Reading a nanobody interface, edit by edit

The target is a BON domain-containing protein from a Caldilineaceae bacterium.

Target sequence: MRIPFLTKRFNDNALDQCVMVSLESDGLIDVTRLAIKSDNGVITIAGRTRNVFEKKRVGNVAQQGLDAAGLRFQQIVDRIVIE

Starting nanobody: QVQLQESGGGVVGPGGSLRLACAFSGRTLTISAWAWFRQTPGEERDFVAAISSPNGSTSYGDFVEGRFTITRDNAKNTVNLQMNFLKPEDTADYYCAAIVRKKDDPLKYYWGQGTQVTVSS

Backbone model:
């Protein structure tokens, strides 16, 4: 028997928008080279950053924004390539 | 000290309109972005709309379906949410957020106290 009620646990659009807004608001992150996509609470951030510090900053800012918004999610998956 | 005040909530019939406003009262750093969220009892906050200060770029939650418009007034340090074609499922507490970055400080979210929107048949 499937548990259909568990399929409504995450608002993926809200997660994507919250992360994007938080990254845009930071001021030290180039969001034009990033893509955010959430699937059932798993938030994937892909794209490119200039260095390891920007890559780490992306993860931290995304987490801060989600926590501040009170949104539930499963995890943030970092697929960022350093160029 | 930073303070946000929401206004414009109330009771309206289905298909009606409301205009929410939010004012940032502190003499502080430039607001980096404004956002609106909503919440019903027992549920998570849901993203409604956001507007970025540098570009004026806007984004909306899927449920908005073109019915809401976020705008800002930089001179007054305010943000507005025009809500049209309201449905009963839009009934919620609506929260304004101001996203501020101070030099050398982490990103900070400032939240209002919320304003209730009730759409009743």

All structures and binding outcomes here are computed, with no experiment behind them. Numbering is sequential along each chain, and residues belong to the binder unless marked as the target's.

The nanobody starts against a largely helical surface. S32 in CDR1 hydrogen-bonds to the backbone of target S25, and S59 in CDR2 to target Q17. A50 in CDR2 and I99 in CDR3 pack against target V21. Further along CDR3, R101 forms a salt bridge with target D26, L107 touches target S22, and Y109 hydrogen-bonds to that serine while resting on target G65 and A68. Framework residues extend the interface.

Problem: Is S32N+A33L+I99N a weaker or stronger partner for the target?

Solution: Weaker, the prediction suggests, with no reliable pose. N99 puts a polar amide where isoleucine met target V21, and L33 adds bulk where alanine grazed target V21 and S25. Either could hurt, and neither is separable from S32N.

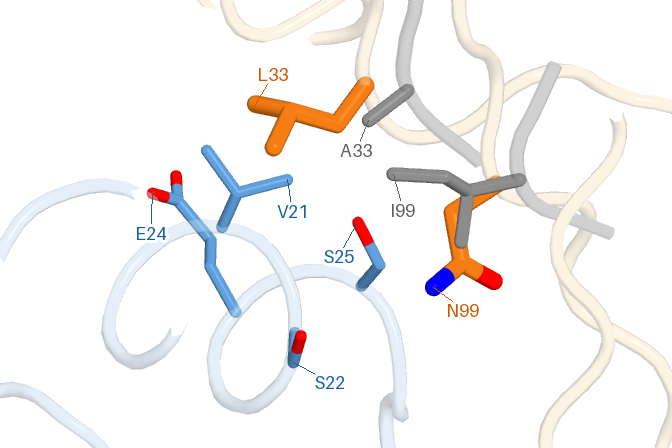
A33L and I99N near target V21 and S25, with old side chains gray, new ones orange and target residues blue. The close-ups each come from a single predicted structure, whose polar contacts are dashed; some don't hold up in repeat predictions, and the text doesn't count them.

Problem: If S32P+A50V were the only difference from the best design so far, would binding remain the same?

Solution: No, predicted binding decreases, and the placement becomes uncertain. Proline lacks serine's ability to donate a hydrogen bond to target S25, and valine may crowd target V21.

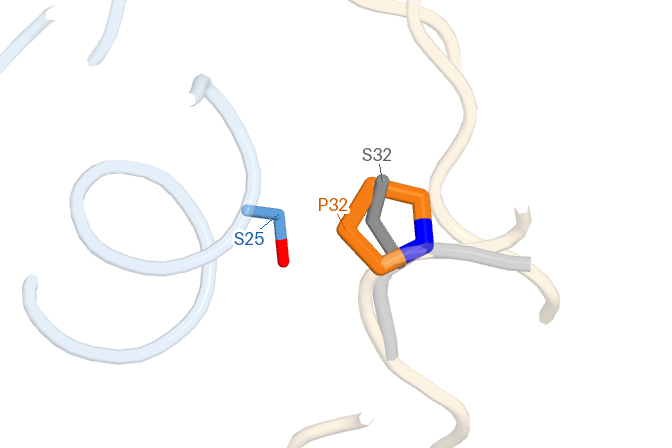
S32P beside target S25, overlaid on the earlier design's pose.

Problem: True or false: A50G+S52D+S59F changes binding very little.

Solution: False; modelled binding deteriorates, leaving no trustworthy arrangement. Among these CDR2 edits, glycine removes the methyl against target V21, aspartate brings negative charge near target E24, and phenylalanine replaces the small partner of target Q17 with a large ring.

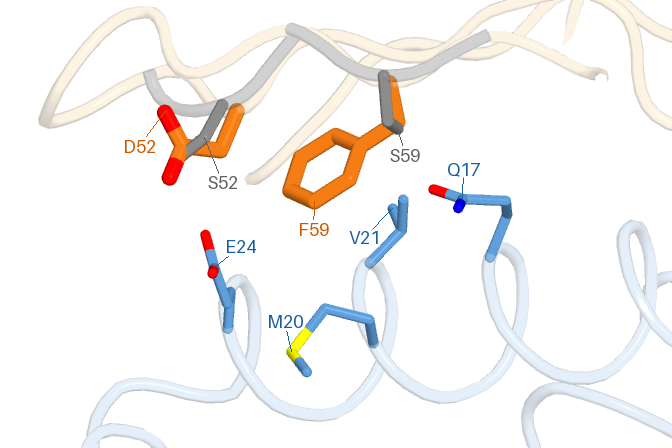
S59F and S52D near target Q17, M20, V21 and E24.

Problem: Suppose I might order S32G+I99N. Does it bind better or worse than the best design so far?

Solution: Worse; expected binding drops, without a clear docking position. Glycine removes the side chain beside target S25. I99N recurs, suggesting that target V21 prefers a nonpolar neighbour, though the edit is not isolated.

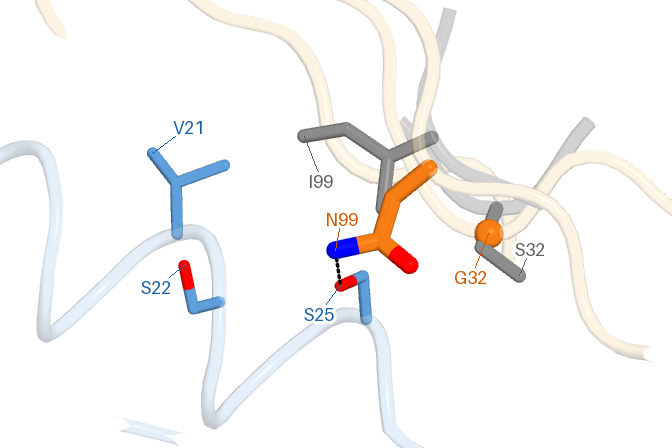
I99N and S32G near target V21, S22 and S25.

Problem: Is A50K+I99T+R101V a weaker or stronger partner?

Solution: Weaker, it appears from the model, which cannot place it firmly. Both residues on target V21 become more polar, while valine cannot form the salt bridge with target D26.

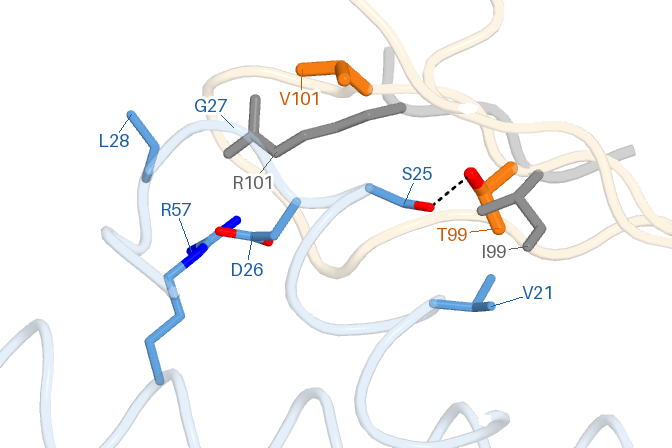
R101V and I99T near target V21, D26 and R57.

Problem: With S32R+Y109Q as the only difference, would binding remain the same?

Solution: No, computed binding decreases, and the pose is unresolved. A long arginine may fit poorly beside target S25, and glutamine gives up the ring covering target G65 and A68.

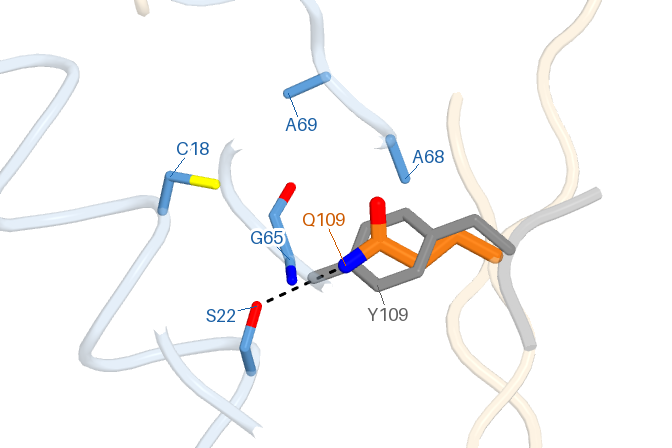
Y109Q near target S22, G65, A68 and A69.

Problem: True or false: A33Q+R101M+Y109N changes binding very little.

Solution: False; predicted binding deteriorates, with no dependable fit. Position 33 grows beside target V21, the charge facing target D26 disappears, and a short amide replaces the ring on target A68. Any of these could contribute.

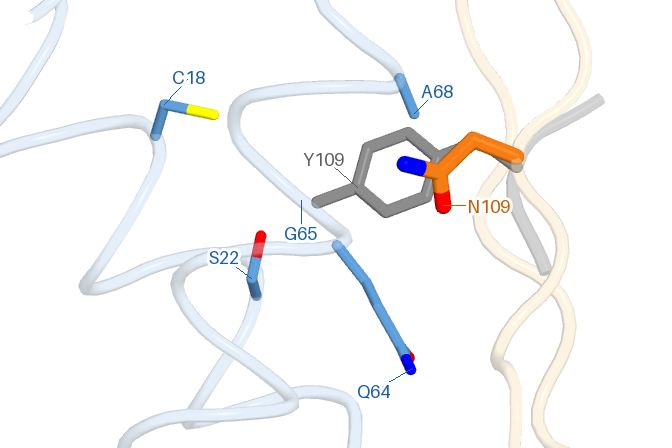
Y109N near target S22, G65 and A68.

Problem: Would S32A+R101K bind better or worse than the best design so far?

Solution: Worse; modelled binding drops, and no convincing complex emerges. Alanine lacks the hydroxyl that can bond to target S25. Lysine keeps a positive charge for target D26, so that charge alone is evidently insufficient here.

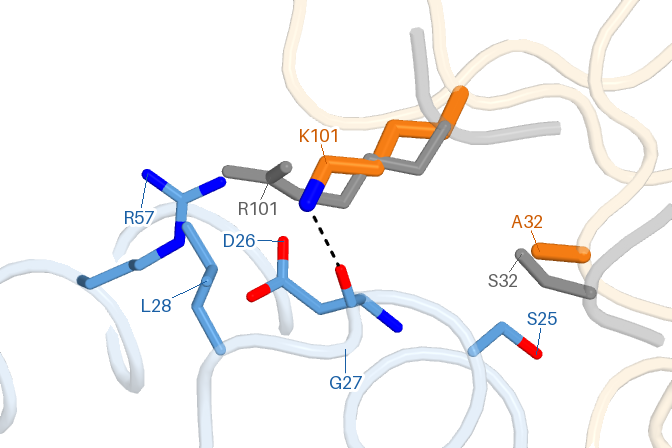
R101K and S32A near target S25, D26 and R57.

Problem: Is S59T+R101N a weaker or stronger partner?

Solution: Weaker, by prediction, with its orientation in doubt. Threonine keeps a hydroxyl near target Q17 but adds a branch. Asparagine is shorter than arginine and cannot form a salt bridge with target D26.

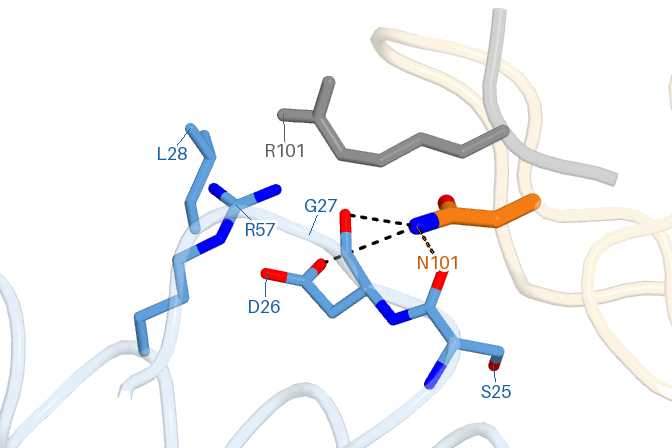
R101N near target S25, D26 and R57.

Problem: If R101Q+L107S were the only difference, would binding remain the same?

Solution: No, it is expected to decrease, and the binder finds no settled position. CDR3 gives up both its charge at target D26 and the leucine against target S22.

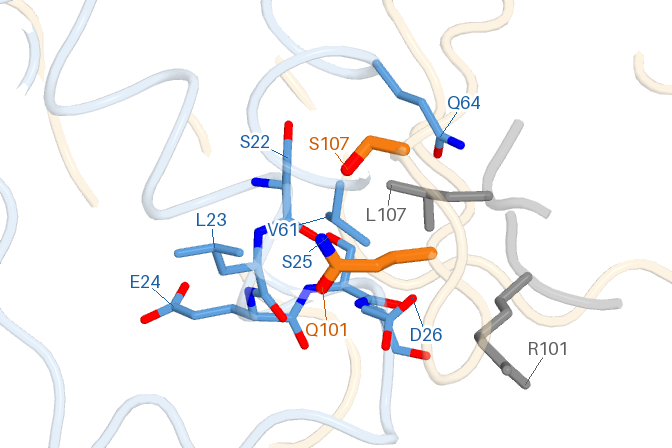
R101Q and L107S near target S22, S25 and D26, overlaid on the earlier design's pose.

Problem: True or false: A50L+R101Y changes binding very little.

Solution: False; computed binding deteriorates, with no credible pose. Leucine may be too large for alanine's spot against target V21, and tyrosine offers target D26 no countercharge.

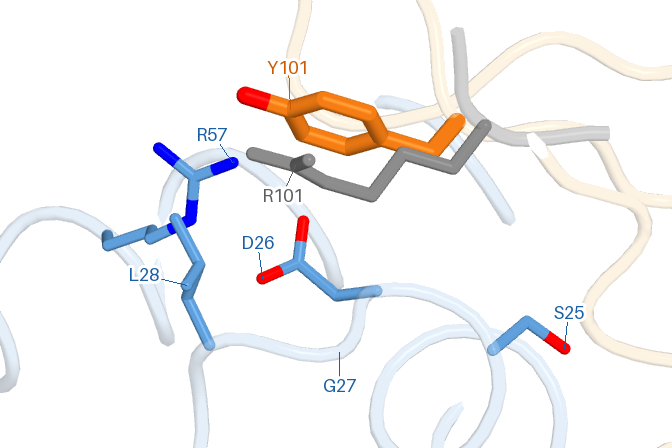
R101Y near target D26 and R57, overlaid on the earlier design's pose.

Problem: I'm considering ordering Y109F. Does it bind better or worse than the best design so far?

Solution: Much better; predicted binding improves greatly. Removing the hydroxyl sacrifices the hydrogen bond to target S22, and the ring now packs on target A68 and A69. Elsewhere in CDR3, R101 gains a hydrogen bond to target Q64, and D104 a salt bridge with target R57. A wholly nonpolar ring probably suits these alanines better, showing that a hydrogen bond is not always worth keeping. Y109F is carried forward.

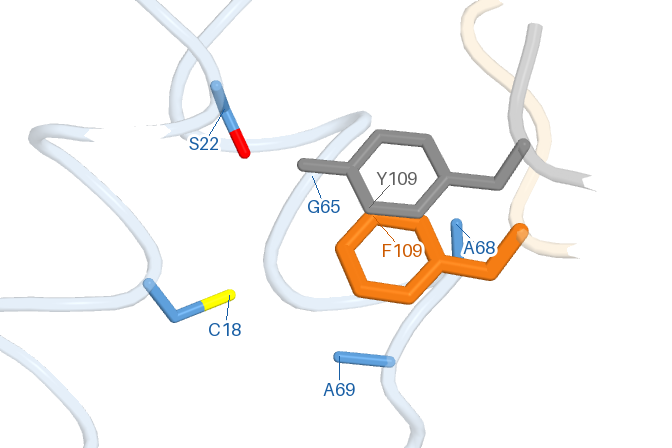
Y109F near target S22, G65, A68 and A69.

Problem: Is D104Q+F109L a weaker or stronger partner than the Y109F design?

Solution: Far weaker, according to the model, which loses any clear pose. Glutamine cannot keep the salt bridge with target R57. Leucine remains nonpolar but lacks the flat face that covers target A68 and A69. The two effects cannot be separated.

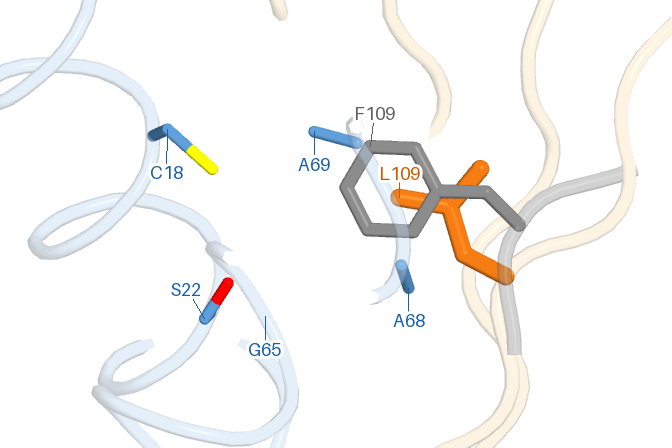
F109L near target G65, A68 and A69.

Problem: If P106Q were the only difference from the best design so far, would binding remain the same?

Solution: No, modelled binding decreases. Both residues merely brush target Q64, but the surrounding CDR3 contacts shift. R101 loses its packing on target S25 and its bond to target Q64, while D105 replaces D104 as the partner of target R57. Proline's rigid ring may help shape this loop.

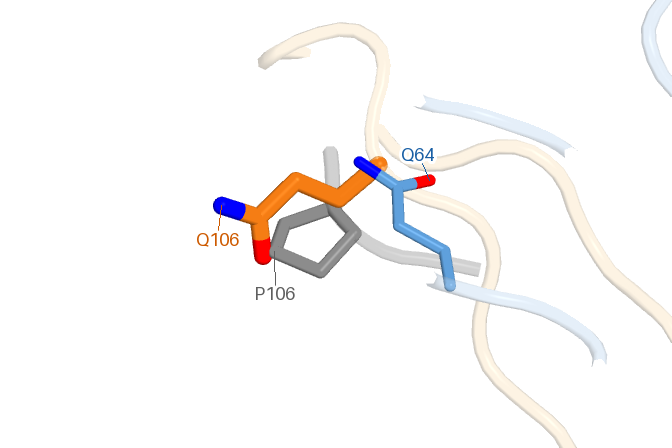
P106Q beside target Q64.

Problem: True or false: R101T+D104M changes binding very little.

Solution: False; predicted binding deteriorates. T101 hydrogen-bonds to the backbone of target S25 and packs on target S25 and D26, but loses the bond to target Q64. M104 makes no lasting contact, and the salt bridges to target D26 and R57 both vanish. Added framework contacts, F37 on target A69 and W111 to the backbone of target A68, apparently do not compensate.

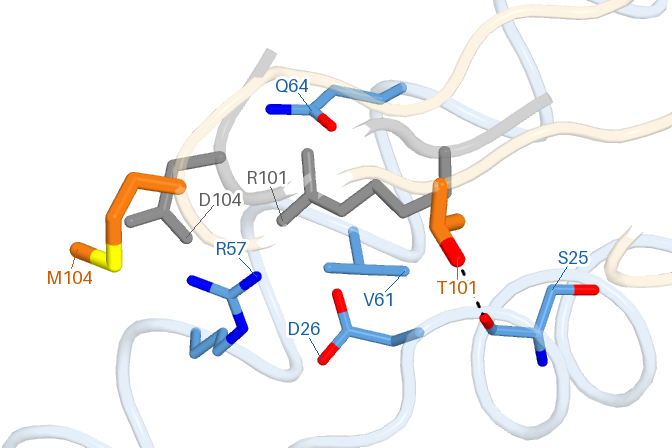
R101T and D104M near target S25, D26, R57 and Q64.

Problem: Would P106M bind better or worse than the best design so far?

Solution: Much worse; expected binding drops sharply. Methionine packs on target Q64, which proline only grazed. Yet R101 again leaves target S25, and target R57 again trades D104 for D105. Loop shape seems to matter more than the added contact, though the contacts do not explain why methionine fares so much worse.

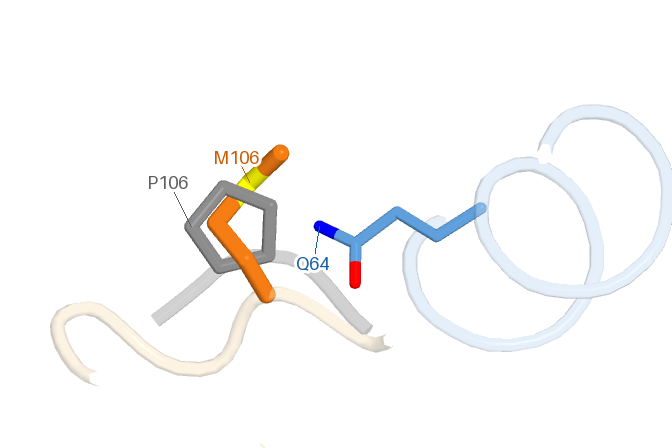
P106M beside target Q64.

Problem: Is S32N+R101K a weaker or stronger partner than the best design so far?

Solution: Stronger, the prediction suggests. In the Y109F design, S32 only packs on target S25, whereas N32 also hydrogen-bonds to its backbone. K101 keeps the salt bridge with target D26, still near the like-charged target R57, but drops the bond to target Q64. F37 regains target A69, and D104 loses its salt bridge, which is apparently dispensable. Both edits appeared earlier in weaker candidates, so context seems to matter. They are carried forward together, neither with sole credit.

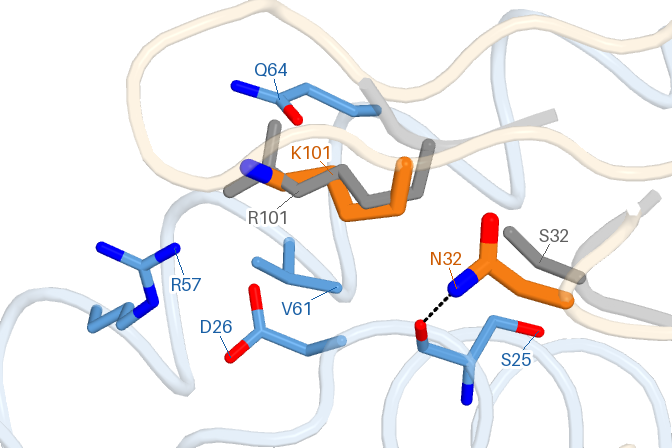
R101K and S32N near target S25, D26, R57 and Q64.

Problem: If A50D+K101T+F109W were the only difference from that design, would binding remain the same?

Solution: No, computed binding decreases steeply, and the complex becomes ill-defined. Aspartate puts a charge against nonpolar target V21, threonine removes the charge facing target D26, and tryptophan may be too large for the patch at target A68 and A69.

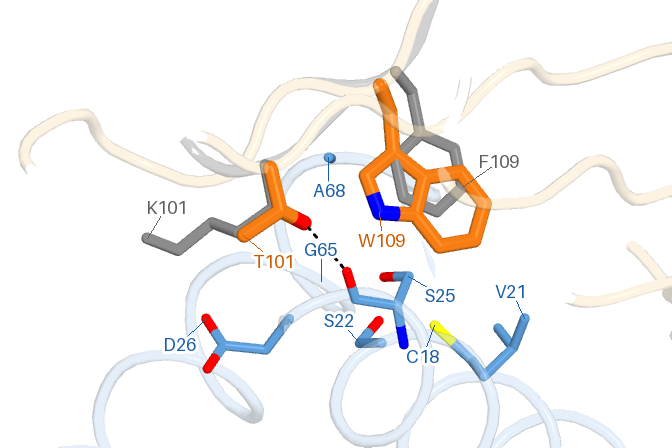
F109W and K101T near target D26, G65 and A68.

Problem: True or false: S52V+S57R+S59G changes binding very little compared with the best design so far.

Solution: False; predicted binding improves. In CDR2, S52 and S57 hardly reach target E24. Now V52 packs against it, and the binder's R57 both packs on it and forms a salt bridge. G59 gives up the hydrogen bond to target Q17. Engaging the glutamate plausibly outweighs that loss, although no edit is isolated. All three are kept.

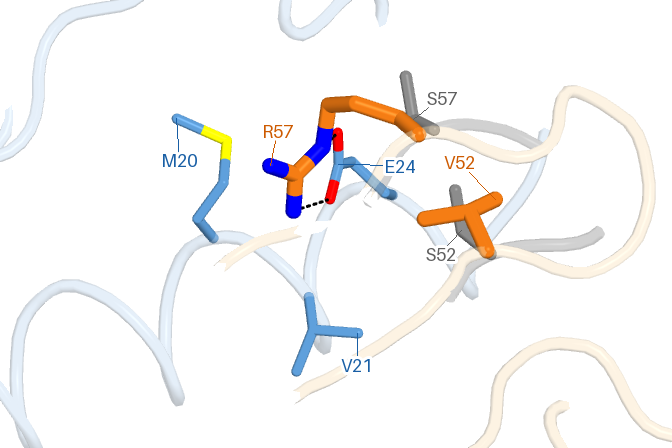
S52V and S57R near target M20, V21 and E24.

The best design overall is S32N+S52V+S57R+S59G+R101K+Y109F, with a confidently modelled interface and predicted binding far better than the start.

Final sequence: QVQLQESGGGVVGPGGSLRLACAFSGRTLTINAWAWFRQTPGEERDFVAAIVSPNGRTGYGDFVEGRFTITRDNAKNTVNLQMNFLKPEDTADYYCAAIVKKKDDPLKFYWGQGTQVTVSS

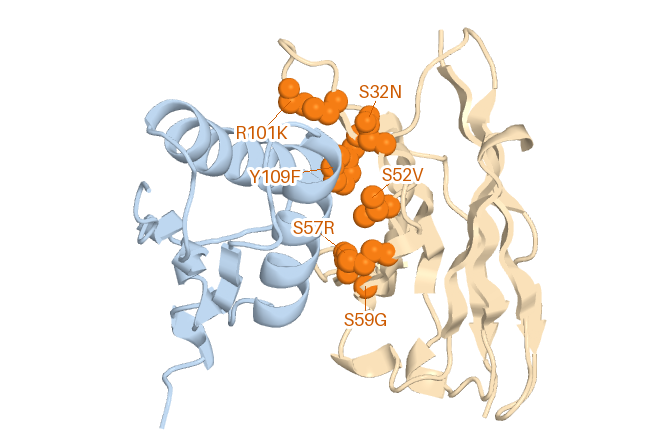
The whole final complex, with the target pale blue, the binder pale orange and side chains that differ from the start as orange spheres.

For this target, the predictions most clearly favor phenylalanine at 109, against target A68 and A69, and proline at 106, probably for loop shape. With less certainty, because the edits come in groups, they favor asparagine at 32 for the backbone of target S25, lysine at 101 for target D26, and valine at 52 with arginine at 57 for target E24, accompanied by glycine at 59.

The favored design keeps small A50 and nonpolar I99 on target V21, and L107 on target S22. Its framework also carries the interface: F37 and W111 meet target A69, F47 covers target A14 and Q17, and E44, D46 and D62 pair with target R72, N11 and N13, respectively.

The predictions argue against replacing P106 and, more tentatively, against bulk or polarity around target V21, a neutral residue at 101, and polar or differently sized substitutes for F109.